The surface this binder covers is a patch made mostly of loops on a DUF1499 domain-containing protein from Bacillus coahuilensis. Aromatic side chains fill much of it, with a leucine among them and two lysines nearby.

The target sequence: MVIQIQNPLTPCKRGSKNCVSSVNNPSHSYSYIEPISFHNTPSSGDILSLIKSELKNDRHATLTEERDHFLHYVFTTSWLNFKDEVYFFHDQNEKVVHIKSSSRIGYYDFHTNRKRLDRIRHAIETNMQIK

The starting design, an 88-residue helical minibinder: NEEEEEEEEEEEEEEEIEELAEQIHELAEKIYSKAKKKGDKKKAKQVKAIMRRLLYILAQADKNPKKVPKELKEEIRKLRKMLKEIEQ

Structure prediction before any mutation:
């Protein structure tokens, strides 16, 4: 029996200044960010392991939940102790990892959520490019 | 006419506040990191207090964008000036 894994990520609220996600409408320029794309079709296990390996050295990142195709991290800013929720979901049909990073509180995130996901995406894409 | 001016002022105020907040955040991180490295606890505490005040102001702006008092925007500019003085 093949179980269809539904994408649990929800779009950022329209107009939000403290959330970015790949499941937002691309016309929402502040909130939209491109998903992580692949040239090949690695397994979800390999993709999740790669993401975990990338984040293992980030002392601000704490893995809080792992399911098939899905990771949830909490990032803590060290000097202000604010927490950001970061999600990864491997969509086998689209062959991407959908991503979302959102702050728990506040109005404006100083682009921290976008900068975080851009950094992670580039690192992952670079490792995939080698293979 | 009067309605168009209100909308333009609101949009400009919101964009300027976010730009100021980004500038302050970047500068504060730089100063805080340097202060922590040197063990300058007074400067680190001062920078942290400035950021806490900024975050409070931004929370007020988020609740009522059309009712953000100009005094709060002026306070944000004052926070930036304080950080620039601390950097020296």
């Amino acid at each position: 029996m093949v179980i269809q894994i539904q994408n649990p990520l929800t779009p950022c609220k329209r107009g939000s200044k403290n959330c970015v996600s790949s499941v937002n409408n691309p016309s929402h320029s502040y909130s939209y960010i491109e998903p992580i794309s692949f040239h090949n079709t690695p397994s979800s296990g390999d993709i999740l392991s790669l993401i975990k390996s990338e984040l293992k050295n980030d002392r601000h990142a704490t893995l809080t939940e792992e399911r098939d195709h899905f990771l949830h991290y909490v990032f803590t800013t060290s000097w202000l102790n604010f927490k950001d929720e970061v999600y990864f979901f491997h969509d086998q049909n689209e062959k991407v990892v959908h991503i979302k990073s959102s702050s728990r509180i506040g109005y404006y995130d100083f682009h921290t959520n976008r900068k975080r996901l851009d950094r992670i995406r580039h690192a992952i894409e670079t490792n995939m490019q080698i293979k | 006419n009067e309605e168009e001016e209100e909308e333009e002022e609101e949009e400009e105020e919101e964009e300027e506040i976010e730009e100021l907040a980004e500038q302050i955040h970047e500068l504060a991180e730089k100063i805080y990191s340097k202060a922590k490295k040197k063990g300058d606890k007074k400067k680190a505490k001062q920078v942290k207090a400035i950021m806490r005040r900024l975050l409070y102001i931004l929370a007020q702006a988020d609740k009522n964008p059309k009712k953000v008092p100009k005094e709060l925007k002026e306070e944000i500019r004052k926070l930036r000036k304080m950080l620039k003085e601390i950097e020296q």

The binder's first two helices lie against the target's Trp79, Leu80, Phe82, Tyr107, Tyr108, Phe110 and His111, while glutamates on helix 1 pair with the target's Lys17 and Lys115. All structures and effects on binding here are computational calls, not measurements. Every mutation is in the binder, and each mutant is built from the running best and compared with it.

Introducing Glu22Asp greatly increases the binder's predicted affinity. On helix 1, glutamate rests against the target's Tyr108, Phe110 and His111. Aspartate, one carbon shorter, keeps the Tyr108 contact and adds a hydrogen bond to it. The shorter reach probably seats the carboxylate better, although binder Lys48 loses a hydrogen bond to the backbone of the target's Trp79. This mutant becomes the running best.

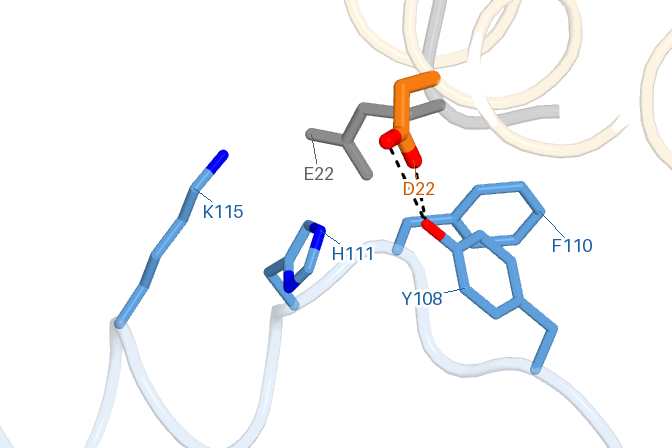
Glu22Asp beside the target's Tyr108, Phe110, His111 and Lys115, with the old side chain gray, the new one orange and target residues blue. Only one of the repeated predictions is pictured each time, with dashes for its possible hydrogen bonds; the description keeps to bonds found in a majority of the models.

The His25Tyr mutant is predicted to bind better. One turn along helix 1, histidine touches only the target's Phe110, whereas tyrosine also reaches Trp79, Leu80 and Thr112. The larger ring seems to bridge the two hydrophobic stretches of the site. Binder Glu26 regains its salt bridge to the target's Lys115, while Val47 and Leu58 of the binder lose touch with Trp79 and Tyr107, respectively. Tyr25 is carried forward.

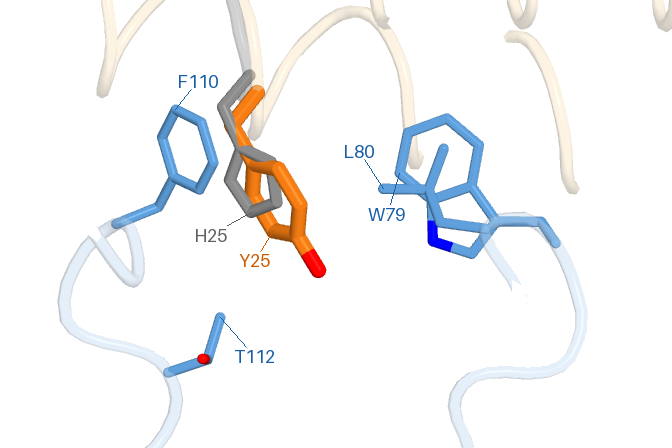
His25Tyr among the target's Trp79, Leu80, Phe110 and Thr112.

Following Ala28Glu and Glu29Met, the modelled complex is much less stable. Both helix 1 positions lie against the target's Trp79 before and after, so the contacts offer little explanation. Putting a charge beside the indole ring in place of a small methyl group may be costly, but the two mutations cannot be separated. Neither is kept.

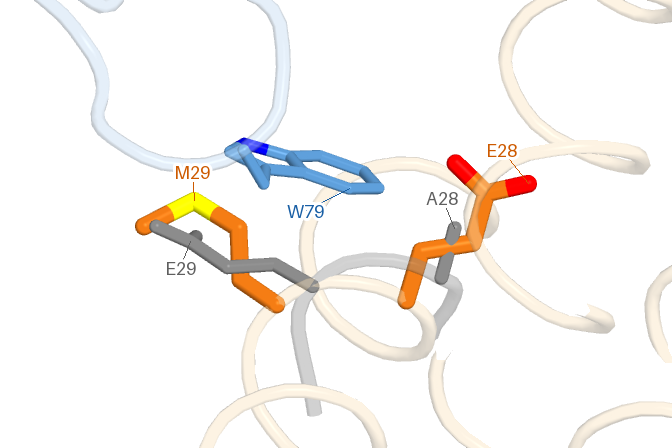
Ala28Glu and Glu29Met next to the target's Trp79.

Glu18Gly with Ala21Ile is a large setback for predicted binding. Glycine gives up the glutamate's salt bridge to the target's Lys17 and its contact with Tyr108, and it tends to loosen helices. Isoleucine meets Tyr108 and Phe110 as alanine does, but its bulk may crowd them, and binder Leu58 loses contact with Tyr108. Either mutation could be responsible, and both are dropped.

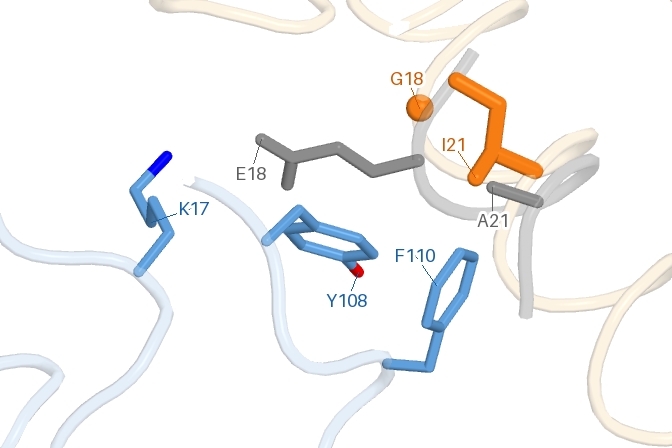
Glu18Gly and Ala21Ile with the target's Lys17, Tyr108 and Phe110.

Pairing Glu18Ile with Asp22Phe brings a large loss of predicted affinity. In the running best, Glu18 pairs with the target's Lys17, and Asp22 hydrogen-bonds to both Tyr108 and His111. Neither hydrophobic side chain can make those polar links, which is a plausible cause. The mutant cannot be placed reliably on the target, so its new contacts are unknown, and it is set aside.

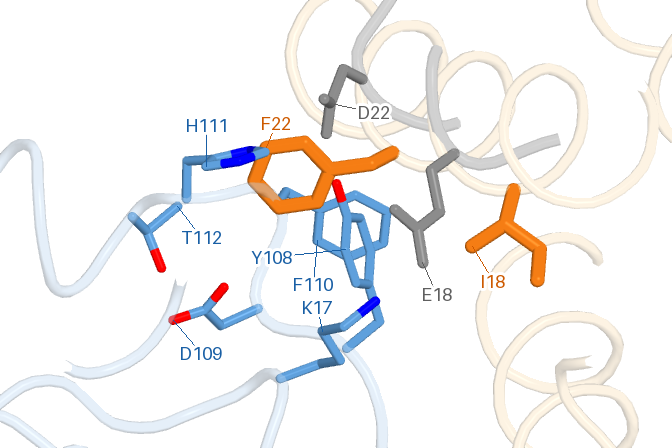
Glu18Ile and Asp22Phe, laid onto the earlier design's pose, near the target's Lys17, Tyr108, Phe110 and His111.

Given Tyr25Gly and Lys48Phe, predicted binding drops sharply. Glycine keeps none of the tyrosine's contacts with the target's Trp79, Leu80, Phe110 and Thr112. On helix 2, phenylalanine retains the lysine's contact with Trp79 and adds Leu80. The gap left at position 25 is the likelier problem, though the phenylalanine is not tested alone. The running best stands.

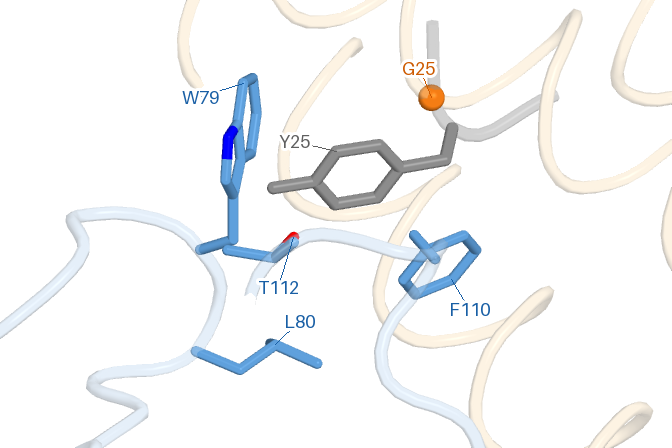
Tyr25Gly, with the target's Trp79, Leu80, Phe110 and Thr112.

Introducing Tyr32Phe leaves predicted affinity about the same. Either ring on helix 1 leans on the target's Trp79, suggesting that the hydroxyl adds little. Elsewhere, binder Glu18 gains a hydrogen bond to the target's Tyr107, and binder Leu58 slips off Tyr108. Tyrosine stays.

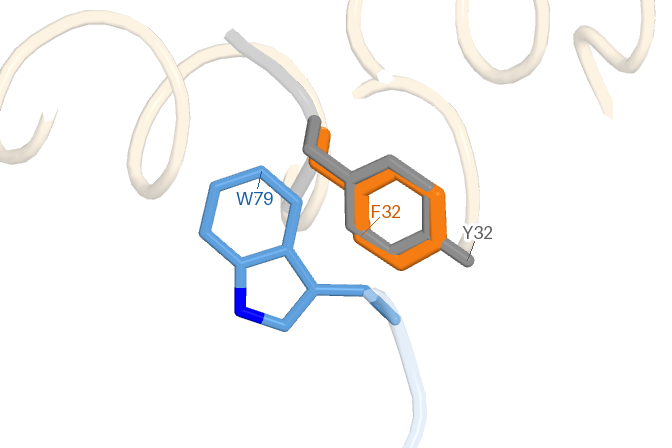
Tyr32Phe beside the target's Trp79.

The Ile76Arg mutant is predicted to bind worse. This position is on helix 3, and neither side chain makes steady contact with the target. Binder Glu14 even gains a salt bridge to the target's Lys17, so the contacts do not explain the loss. Perhaps isoleucine helps hold the binder's own helices together. It stays in place.

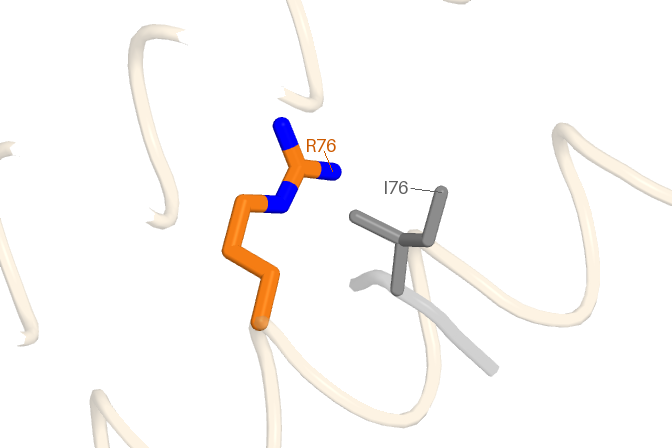
Ile76Arg, with the old binder laid onto the new pose and no target residue close enough to draw.

Following Glu18Lys, the modelled complex is less stable. Lysine still lies against the target's Tyr108, but the salt bridge to Lys17 gives way to two positive charges close together. With the packing preserved, charge is the likely cause, and Glu18 is retained.

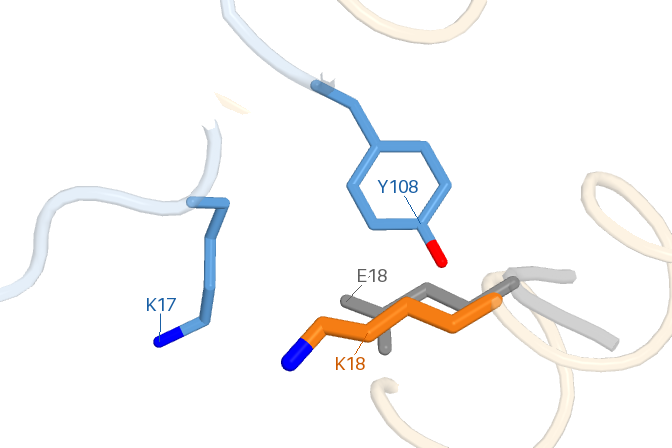
Glu18Lys near the target's Lys17 and Tyr108.

Asp22Glu with Lys48Ser amounts to a major setback in predicted affinity. Glutamate still hydrogen-bonds to the target's Tyr108 and His111, but its packing shifts from the former to the latter. Serine only grazes the target's Trp79, which the long lysine chain covers. Both may contribute, and neither is kept. Together with the first mutant, this suggests that fit matters at position 22, beyond simply having hydrogen bonds.

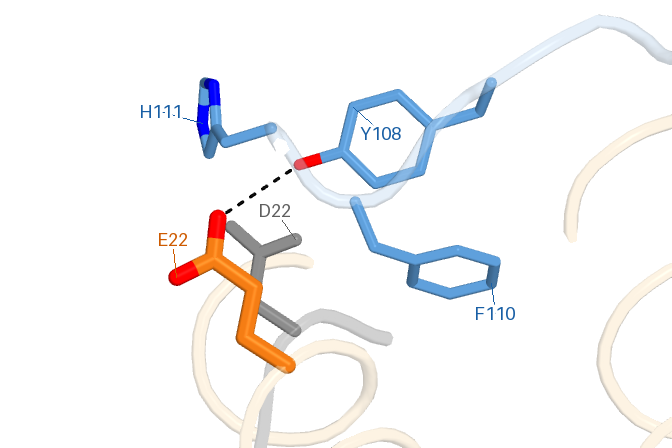
Asp22Glu against the target's Tyr108, Phe110 and His111.

Combining Ala28Trp and Leu54Ile gives a steep loss of predicted affinity. In the running best, alanine touches the target's Trp79, and the helix 2 leucine touches Phe110. Tryptophan may be too large for the alanine's space, and isoleucine branches closer to the backbone than leucine. With no dependable bound structure for the mutant, both explanations remain guesses. The pair is discarded.

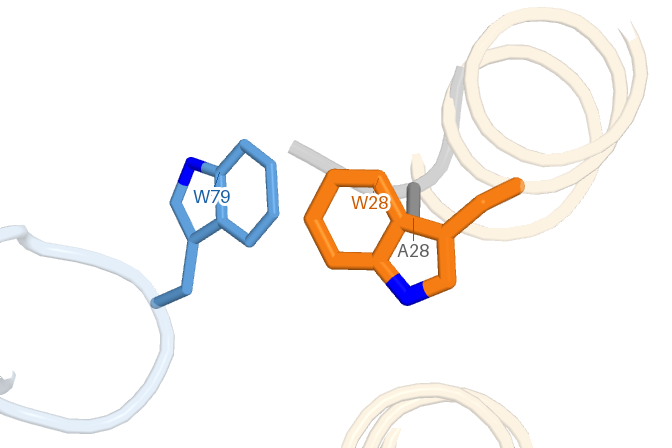
Ala28Trp beside the target's Trp79.

With Asp62Ile, predicted binding stays roughly level. Aspartate and isoleucine both rest on the target's Tyr107 from helix 2, so this contact does not appear to need a charge. Asp62 remains.

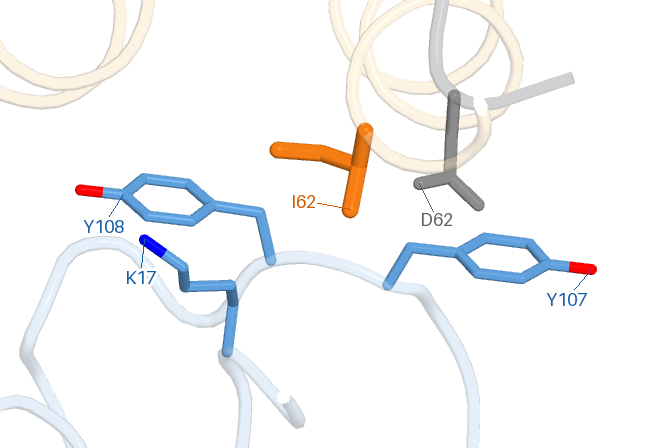
Asp62Ile near the target's Lys17, Tyr107 and Tyr108.

Introducing Lys48Leu and Ala61Met increases predicted affinity. Leucine keeps the lysine's contact with the target's Trp79, offering the ring an uncharged, hydrophobic partner. Position 61, also on helix 2, has no steady target contact with either side chain. Leucine is the easier explanation, but methionine could act through the binder's fold, and neither is tested alone. Both join the running best.

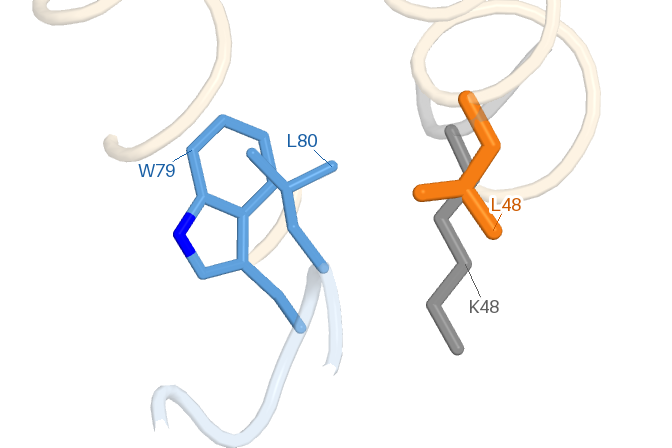
Lys48Leu beside the target's Trp79 and Leu80.

The mutant carrying Asp22Met and Met51Val is predicted to bind far worse. Methionine at position 22 touches the target's Phe110 and His111, but loses contact with Tyr108 and both of the aspartate's hydrogen bonds. Valine on helix 2 still meets Trp79 and Leu80, despite being shorter. Binder Ala21, Tyr25 and Leu48 also lose contact with Tyr108, Thr112 and Trp79, respectively, suggesting a wider loosening that either mutation could cause. Neither is carried forward.

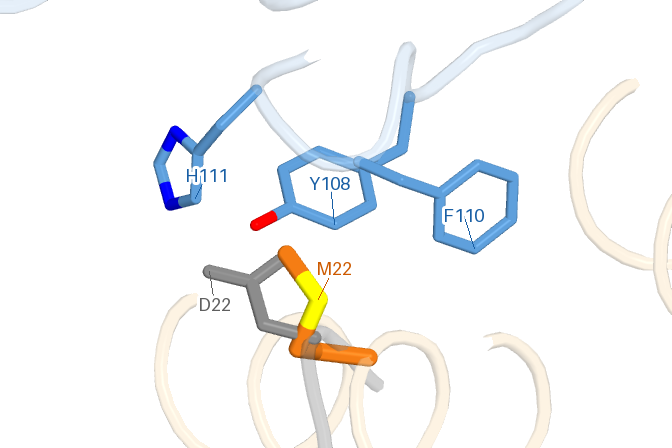
Asp22Met with the target's Tyr108, Phe110 and His111.

Following Asp62Met, the modelled complex is about equally stable. Methionine keeps the aspartate's contact with the target's Tyr107 and extends to Tyr108, with no clear benefit. As with isoleucine, the position looks tolerant, and the running best is unchanged.

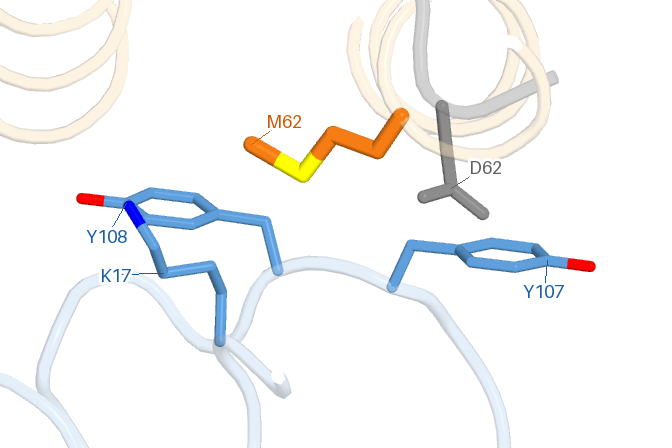
Asp62Met near the target's Lys17, Tyr107 and Tyr108.

Tyr25Ile is a large setback for predicted binding, and the mutant has no reliable placement on the target. Tyrosine spans the target's Trp79, Leu80, Phe110 and Thr112, a distance that short, branched isoleucine probably cannot cover. Hydrophobicity alone seems insufficient here, in keeping with the histidine and glycine results. Tyr25 stays.

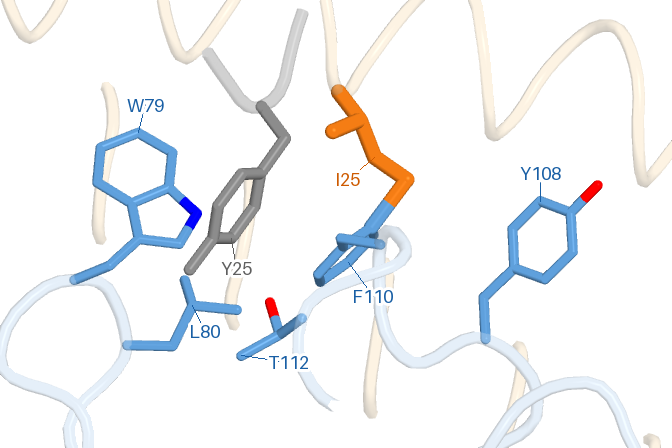
Tyr25Ile among the target's Trp79, Leu80, Tyr108, Phe110 and Thr112.

The best design overall carries Glu22Asp, His25Tyr, Lys48Leu and Ala61Met. It has a confidently modelled interface and is predicted to bind far better than the start.

Its sequence: NEEEEEEEEEEEEEEEIEELADQIYELAEKIYSKAKKKGDKKKAKQVLAIMRRLLYILAQMDKNPKKVPKELKEEIRKLRKMLKEIEQ

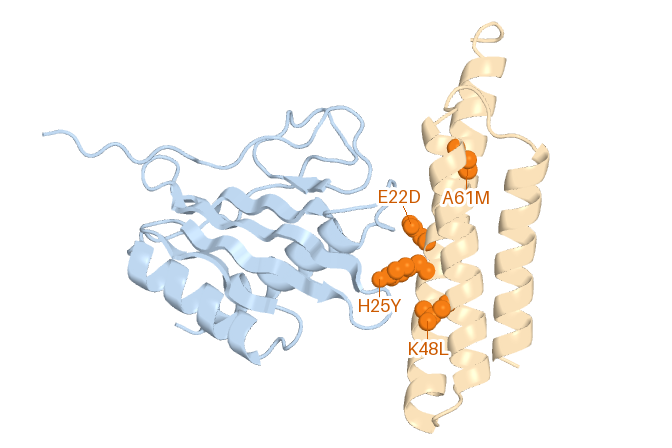
The whole final complex, with the target pale blue, the binder pale orange and side chains that differ from the start as orange spheres.

Against this target, the predictions favor hydrophobic coverage backed by well-placed acids. The clearest preferences are tyrosine at binder position 25, spanning the target's Trp79, Leu80, Phe110 and Thr112, and a short aspartate at 22, hydrogen-bonding to Tyr108 and His111. Binder Glu18 suits the target's Lys17, and Glu26 pairs with Lys115, though it is never varied. On helix 2, binder Leu48, Met51, Leu54, Leu55 and Leu58 cover the hydrophobic patch, with Leu48 favored only in combination with Met61. Position 32 accepts tyrosine or phenylalanine, and 62 accepts acidic or hydrophobic side chains.

The predictions argue against a positive charge at binder position 18, a smaller side chain at 25, a longer one at 22 and arginine at 76, away from the interface. Keeping the alanines at 21 and 28 also looks prudent, although larger residues there are only tested alongside other mutations.